# Side-chain changes in a minibinder against a DUF4625 domain-containing protein

This site asks one small binder to accommodate aromatic, aliphatic and charged side chains, spread over helical, strand and loop segments, together with the polar backbone between them. The target was a DUF4625 domain-containing protein from Cytophagales, and the binder was an 80-residue chain of two helices joined by a loop.

Target sequence: MNTKTENPYLMKHTYYTFFFAMLICNACSVGVKKDLGTGLFHTVSGFSVDEVLLVGPDNQTKSDNVVNFNSTVAIVAQGLRGYELKEGKAFPGLMLQVTDGSGTAVINEADLFANTEGYSPEDASIIRGTVTVGAPMKAGETYHVKMRIWDKNKIETELTAEIDIKVKE

Starting binder: SEEEIEELMMELMELQLEFMGIYAAIMAVAERIRDLPNEDAERIEELLSEADELQERLREVQAKMRETQAELMEKMAEAQ

Predicted complex (target, then binder):
Amino acid sequence: MNTKTENPYLMKHTYYTFFFAMLICNACSVGVKKDLGTGLFHTVSGFSVDEVLLVGPDNQTKSDNVVNFNSTVAIVAQGLRGYELKEGKAFPGLMLQVTDGSGTAVINEADLFANTEGYSPEDASIIRGTVTVGAPMKAGETYHVKMRIWDKNKIETELTAEIDIKVKE
Amino acid sequence: SEEEIEELMMELMELQLEFMGIYAAIMAVAERIRDLPNEDAERIEELLSEADELQERLREVQAKMRETQAELMEKMAEAQ
């Protein structure tokens, strides 16, 4: 049986290269916020974000979580940075889910950007999860909205946002 | 020297473990905040303050990791 002696210099370089590849870096940012007026809760990991807001139909920032039936409300992430760019473009994913009080989904979109091309970093820095409040939703009910934004080129990089909304006539 | 390189590699591994521990602590605090009703504003503010302190510690560990990594790269280049 032949024994093979490895080149010590080559093994040392391979060892160091492997060690550096195993280090988990380290540029991972993380944040957590909760808006005490609306209850809007978000975490961010990998991304940085300037603001996460609840916005009404006139693009005004809401200070409560009450939304009229037959209107819209949106969770808006502004100043979102940290995408891994491919040919100068960002490739966000966007999940949007709305569930009723029993946990039944009335909206369940796995990826609103599934069939889109990349965006400029500037365009991708503002992501909106818009909920049209109407049938099958009901006035007087509370719904849980969950939004997730991720980088399709680095799926551990994400922002999640959650809020209960109360539907009013 | 090779001994210096190994010491720096050990330091980086220790820093990476500390980073992972702080990251996990931040996420645990986030889960607690997520589960609290808005009426518990004082408790939420306390937990947000804890998260801010942990994030500051995390940035400090990351800075030291960058410094240690740069020193390690320098020593590895000298050992060529």
């Amino acid at each position: 049986m032949n024994t093979k002696t490895e080149n010590p210099y080559l093994m040392k370089h391979t060892y160091y290269t492997f060690f550096f590849a195993m280090l988990i870096c380290n540029a991972c940012s993380v944040g957590v916020k909760k808006d005490l007026g609306t209850g809007l809760f978000h975490t961010v990991s990998g991304f940085s974000v300037d603001e996460v807001l609840l916005v009404g139909p006139d693009n005004q920032t809401k200070s409560d979580n009450v939304v009229n039936f037959n209107s819209t409300v949106a969770i808006v992430a502004q100043g979102l940075r940290g995408y891994e760019l491919k040919e100068g473009k960002a490739f966000p994913g966007l999940m949007l889910q709305v569930t009723d009080g029993s946990g039944t989904a009335v909206i369940n979109e796995a990826d609103l950007f599934a069939n889109t091309e990349g965006y400029s970093p500037e365009d991708a820095s503002i992501i909106r999860g818009t909920v049209t409040v109407g049938a099958p939703m009901k006035a007087g009910e509370t719904y849980h909205v969950k939004m997730r934004i991720w980088d399709k080129n680095k799926i551990e990089t994400e922002l999640t946002a959650e809020i209960d909304i109360k539907v009013k006539e | 020297s090779e001994e210096e390189i190994e010491e720096l590699m050990m330091e980086l591994m220790e820093l990476q473990l500390e980073f992972m521990g702080i990251y996990a602590a931040i996420m645990a605090v986030a889960e607690r905040i997520r589960d609290l009703p808005n009426e518990d504003a004082e408790r939420i503010e306390e937990l947000l303050s804890e998260a801010d302190e942990l994030q500051e510690r995390l940035r400090e560990v990351q800075a030291k990791m960058r410094e240690t990594q740069a020193e390690l790269m320098e020593k590895m280049a000298e050992a060529q």

All structures and binding outcomes here were computed, and none was measured. Each step mutated the best design so far, initially the starting binder, and was compared with it.

## 1. Q16->E + R34->V

In the binder's first helix, Q16 lay against target L23, while R34 touched target F41 and formed a salt bridge with target E162. The binder was altered by Q16->E + R34->V, and its predicted grip loosened.

The binder shifted, bringing E16 against target C25. V34 retained F41 but lost E162. The missing charge pair was a plausible cause, although the new charge at position 16 could also have contributed. Neither mutation was kept.

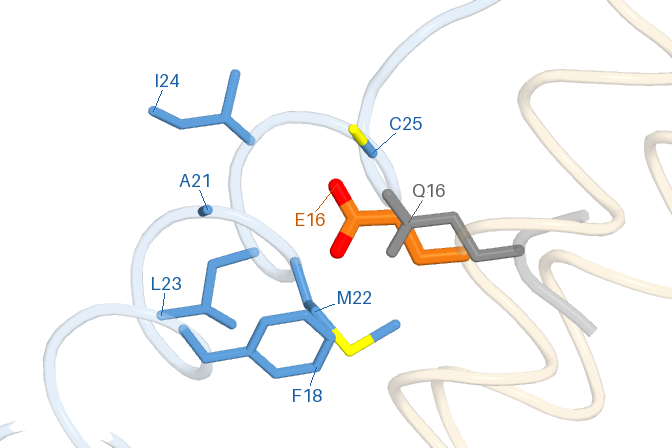
Q16->E near target M22, L23 and C25, with the old side chain gray, the new one orange and target residues blue. In every panel, a dashed line is a polar contact in that particular model; the text counts only contacts that most of the models share.

## 2. E2->D

Binder E2, at the start of the first helix, formed a salt bridge with target K12. Introduced into this binder, E2->D was predicted to be neutral for binding.

D2 made the same bridge, suggesting that the lysine could reach either length of acidic side chain. E2 was retained.

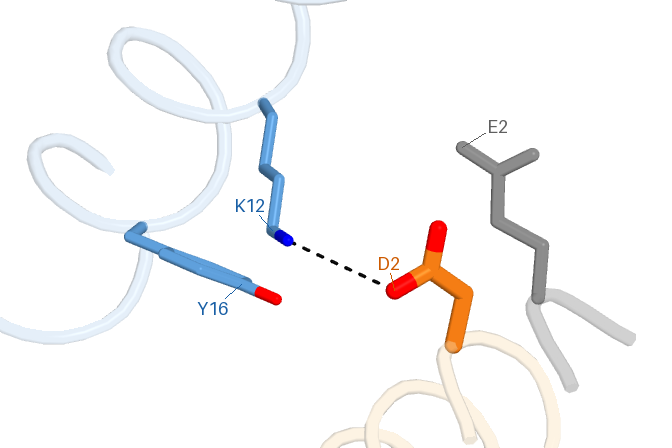
E2->D beside target K12 and Y16.

## 3. Q16->M + Q69->I

Binder Q16 rested on target L23, and Q69, in the second helix, only grazed target F20 and L23. For Q16->M + Q69->I, computed binding was about equivalent to that of the best design so far.

The binder repositioned, with M16 meeting target F20, A21 and I24, and I69 meeting F18, A21 and M22. This nonpolar target helix apparently allowed alternative packing without net benefit. The pair was set aside.

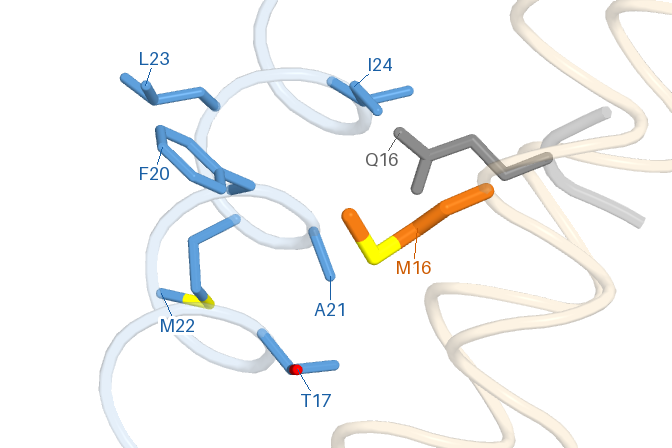
Q16->M among target F20, A21, L23 and I24.

## 4. A30->L

Binder A30, in the first helix, sat against V32 of a target strand. Carrying A30->L, the binder was predicted to bind far worse.

The complex could no longer be modelled reliably, so no new contacts could be assigned. Leucine was probably too large for a place where helix and strand approached closely. Alanine stayed.

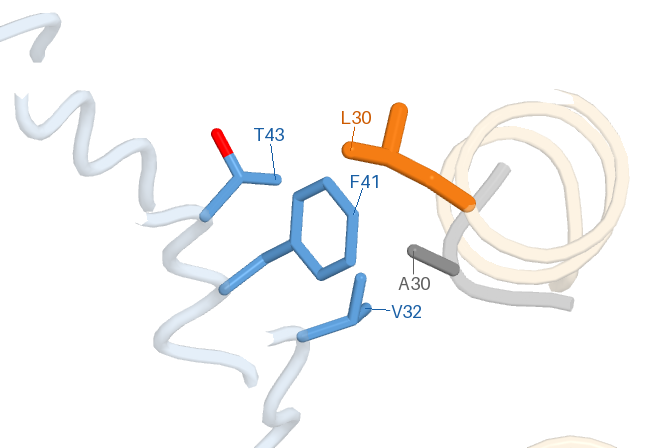
A30->L with target V32, F41 and T43.

## 5. I33->V + N38->L

Binder I33, late in the first helix, touched target K34 and F41 and made a backbone hydrogen bond to K34. In the binder's loop, N38 contacted target L36 and hydrogen-bonded to its backbone. With I33->V + N38->L, the predicted grip tightened.

V33 preserved the isoleucine's contacts. L38 gave up the hydrogen bond and lay against target L36 and G39, while binder L12 gained contact with target L23. Nonpolar cover may have suited the target loop better than an amide did, but this step alone could not separate the mutations. Both were carried forward.

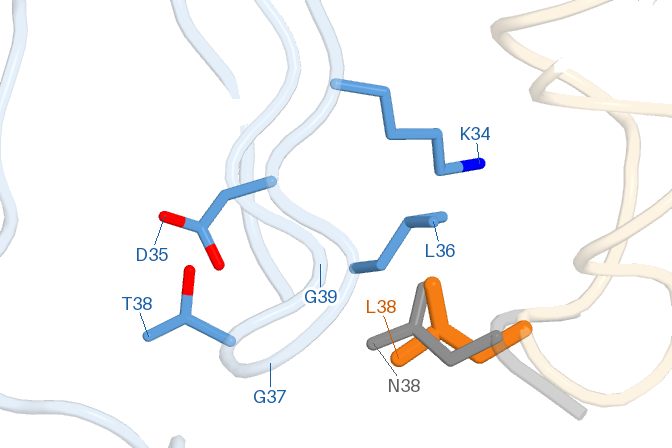
N38->L beside the target segment from K34 to G39.

## 6. Q55->I

Binder Q55, in the second helix, hydrogen-bonded to the backbone of target V30. Introducing Q55->I improved predicted binding.

I55 packed against V30 instead, although binder Q69 and M73 lost contact with target F20. Burying the valine probably outweighed a hydrogen bond for which water could compete. The mutation joined the best design so far.

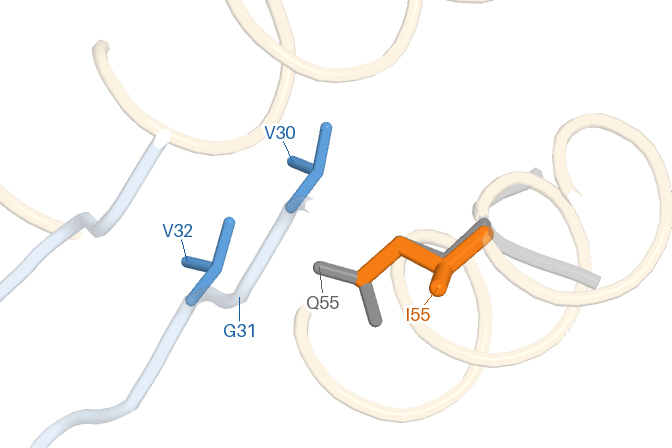
Q55->I next to target V30, G31 and V32.

## 7. I44->Y

Binder I44, early in the second helix, lay against target K34 and L36. Relative to the best design so far, I44->Y gave worse computed binding.

Y44 kept both partners and added a hydrogen bond to the K34 backbone. Despite small gains elsewhere, binder A41 and E45 lost target L36, and binder L48 lost target V32. The ring seemed to wedge its neighbours away from the target, and I44 was retained.

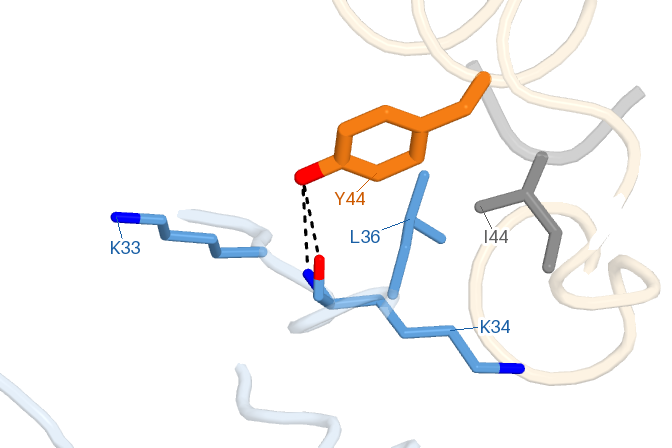
I44->Y with target K33, K34 and L36.

## 8. Y23->F + V29->T

In the first helix, binder Y23 touched target V30 and hydrogen-bonded to target S45, whereas V29 had no consistent partner on the target. Carrying Y23->F + V29->T, the binder was expected to bind much as before.

F23 kept V30 but lacked the hydroxyl needed for S45, and T29 remained out of steady contact. The ring's packing therefore seemed more useful than its hydrogen bond. Neither mutation was adopted.

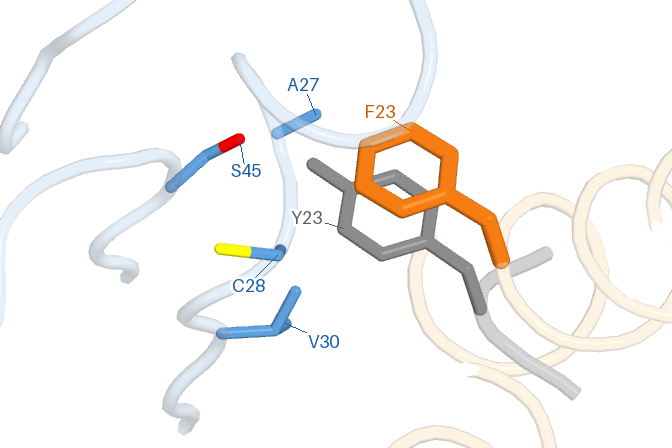
Y23->F near target V30 and S45.

## 9. Q16->R + R34->Y

Binder Q16 by now touched target M22 and hydrogen-bonded to its backbone. Binder R34 contacted target F41, paired with E162 and made a backbone hydrogen bond to K34. Altering the binder by Q16->R + R34->Y loosened its modelled grip.

R16 scarcely reached M22. Y34 kept the backbone bond and F41, and hydrogen-bonded to target H144 and E162, but could not form a salt bridge. As in step 1, the pair both removed that bridge and placed a charge beside a nonpolar helix, so either could have been responsible. It was discarded.

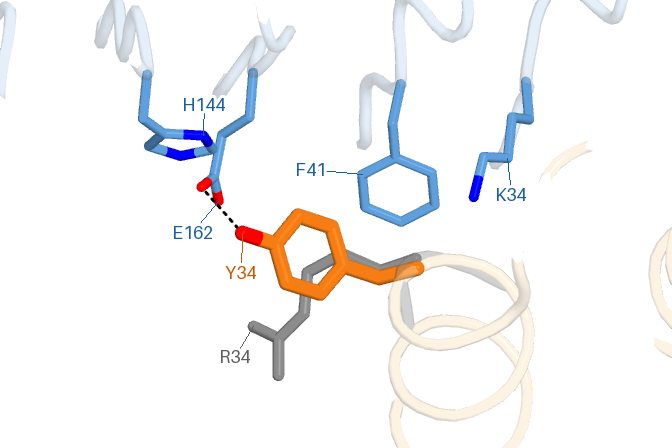
R34->Y among target K34, F41, H144 and E162.

## 10. L36->D + E45->H

Binder L36, in the loop, made a backbone hydrogen bond to target K34, and binder E45, in the second helix, lay against the target's own L36. Introduced together, L36->D + E45->H were a setback for predicted binding.

D36 preserved the backbone bond, but H45 had no persistent target contact, and binder A41 also lost target L36. Uncovering that leucine may have explained the decline, though an effect of the aspartate could not be excluded. Both mutations were dropped.

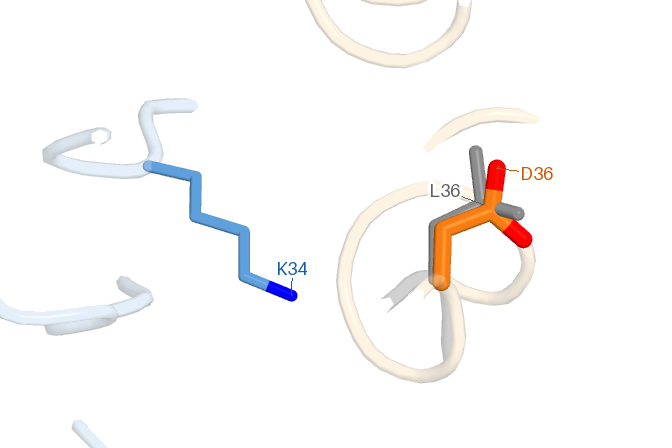
L36->D beside target K34.

## 11. F19->N + L58->Y

Binder F19, in the first helix, rested on target C25 and N26, and binder L58, in the second, on target V30. For F19->N + L58->Y, computed binding roughly matched the best design so far.

N19 only brushed N26. Y58 kept V30 and hydrogen-bonded to the backbone of target A27. Binder Q16 also gained a hydrogen bond to N26, and binder L72 and M73 reached target F20. These gains may have offset the lost phenyl ring. The pair was not kept.

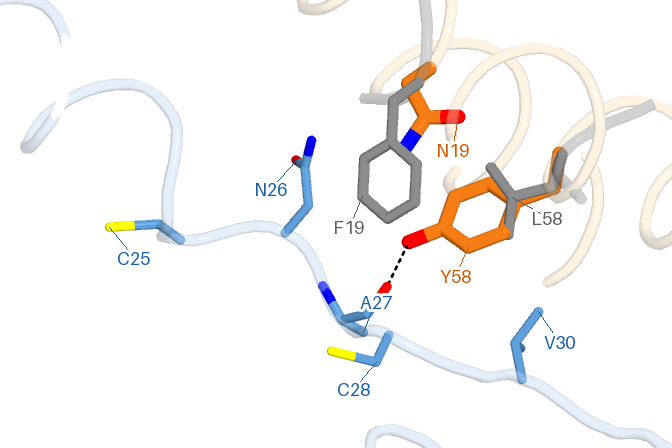
L58->Y and F19->N with target C25, N26, A27, C28 and V30.

## 12. V33->W

Binder V33 sat against target K34 and F41 and made a backbone hydrogen bond to K34. Carrying V33->W, the binder was predicted to bind far worse.

No dependable arrangement of the complex emerged. A space that had accepted valine and isoleucine probably could not hold an indole ring. V33 remained.

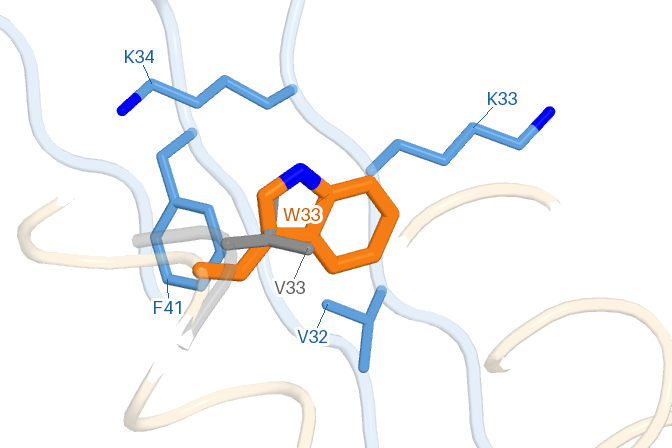
V33->W with target V32, K33, K34 and F41.

## 13. F19->L + L48->W

Binder F19 touched target C25 and N26, while L48, in the second helix, lay across target V32 and K33. With F19->L + L48->W, the predicted grip loosened greatly.

L19 made only glancing contact with target I24 and C25. W48 kept K33 and hydrogen-bonded to the V32 backbone, but no longer packed against that valine. Binder I44 lost target K34, and binder I55 lost target V30. Since F19 had been replaced without net cost in step 11, crowding by tryptophan was the likelier cause, though it was not tested alone. Both mutations were rejected.

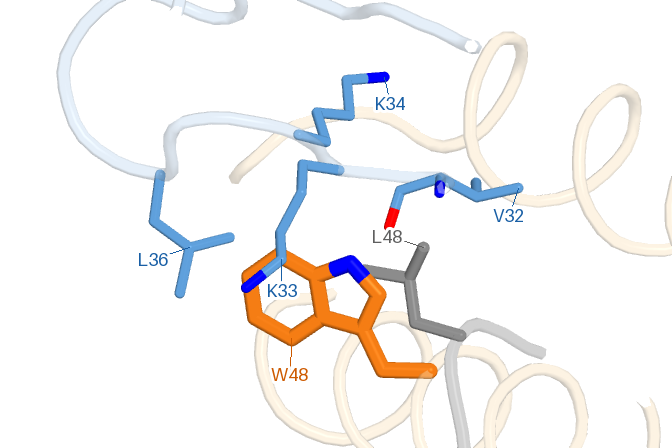
L48->W along target V32, K33, K34 and L36.

## 14. L38->F

Binder L38, in the loop, covered target L36 and G39. Introducing L38->F was a neutral change for predicted binding.

F38 extended the contact to target G37 and T38. The site evidently had room for a ring, but leucine may already have supplied the useful nonpolar cover. L38 was retained.

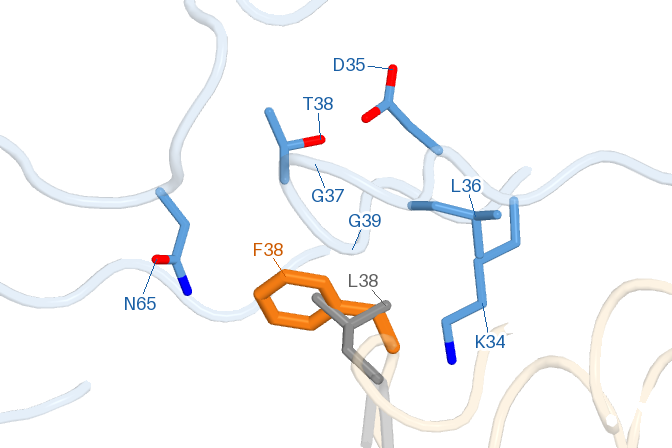
L38->F near target L36, G37, T38 and G39.

## 15. M20->L + L36->A

Binder M20, in the first helix, had no lasting target contact, and binder L36 held target K34 through a backbone hydrogen bond. Against the best design so far, M20->L + L36->A gave about equivalent computed binding.

L20 likewise found no steady partner, and A36 kept the bond, which needed no particular side chain. Binder M13 and A51 gained contacts with target F18 and V32, respectively, without evident benefit. The pair was not carried forward.

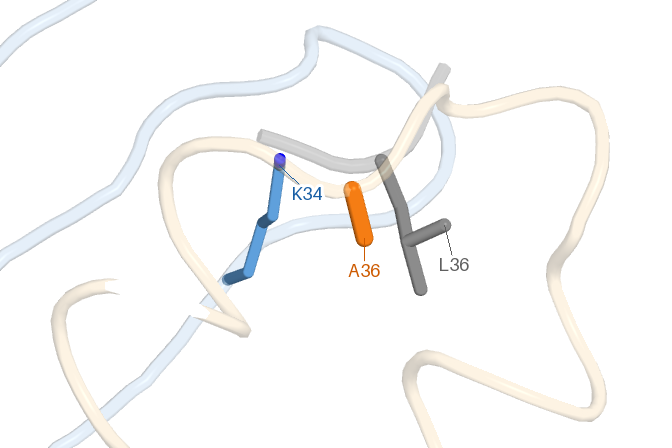
L36->A beside target K34.

## 16. V33->I

Binder V33 contacted target K34 and F41, with a backbone hydrogen bond to K34. Carrying V33->I, which restored the starting residue, the binder was predicted to bind about as well as before.

I33 made the same contacts, and V33 was kept. Because the two were interchangeable here, the gain in step 5 most likely came from N38->L.

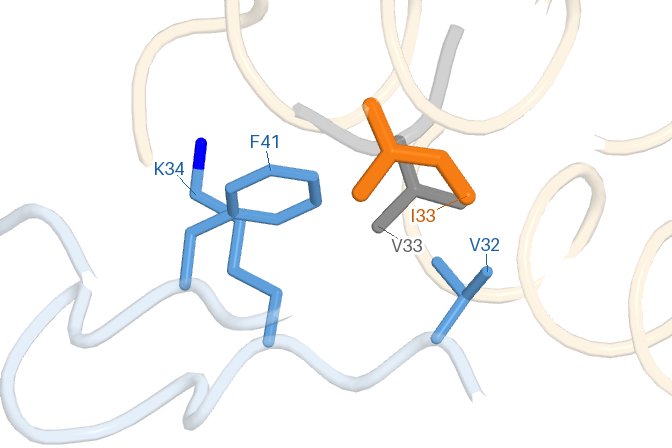
V33->I with target V32, K34 and F41.

## The resulting design

The best design overall carried I33->V + N38->L + Q55->I. It was predicted to bind far better than the starting binder, and its interface was modelled with confidence.

Final binder: SEEEIEELMMELMELQLEFMGIYAAIMAVAERVRDLPLEDAERIEELLSEADELIERLREVQAKMRETQAELMEKMAEAQ

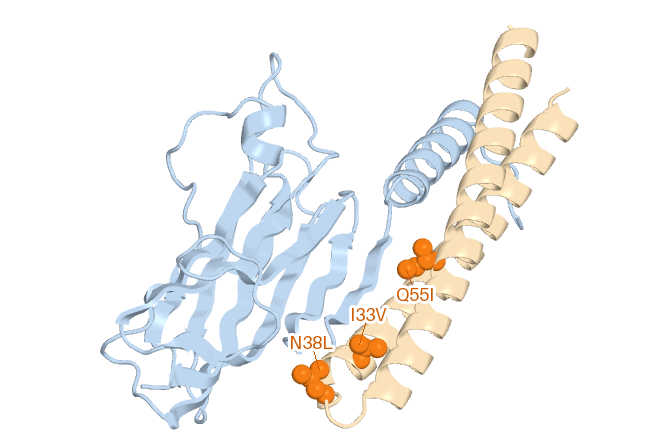
The whole final complex, with the target pale blue, the binder pale orange and the side chains that differ from the start as orange spheres.

## What the target wants from a binder

The predictions favored close nonpolar packing along the target segment from V30 to L36. On the binder, this meant isoleucine at 55 against target V30, and leucine or phenylalanine at 38 over the target loop. Between them, compact residues suited the strand: alanine at 30, valine or isoleucine at 33, isoleucine at 44 and probably leucine at 48. Larger side chains at these four positions were best avoided, and new hydrogen bonds at 44 and 48 did not make up for displaced packing.

On evidence from paired mutations only, the predictions also favored keeping binder R34 opposite target E162, keeping binder E45 against target L36, and leaving position 16 uncharged. Either acid served at binder position 2, either tyrosine or phenylalanine at 23, and either leucine or alanine at 36, where the contact ran through the backbone.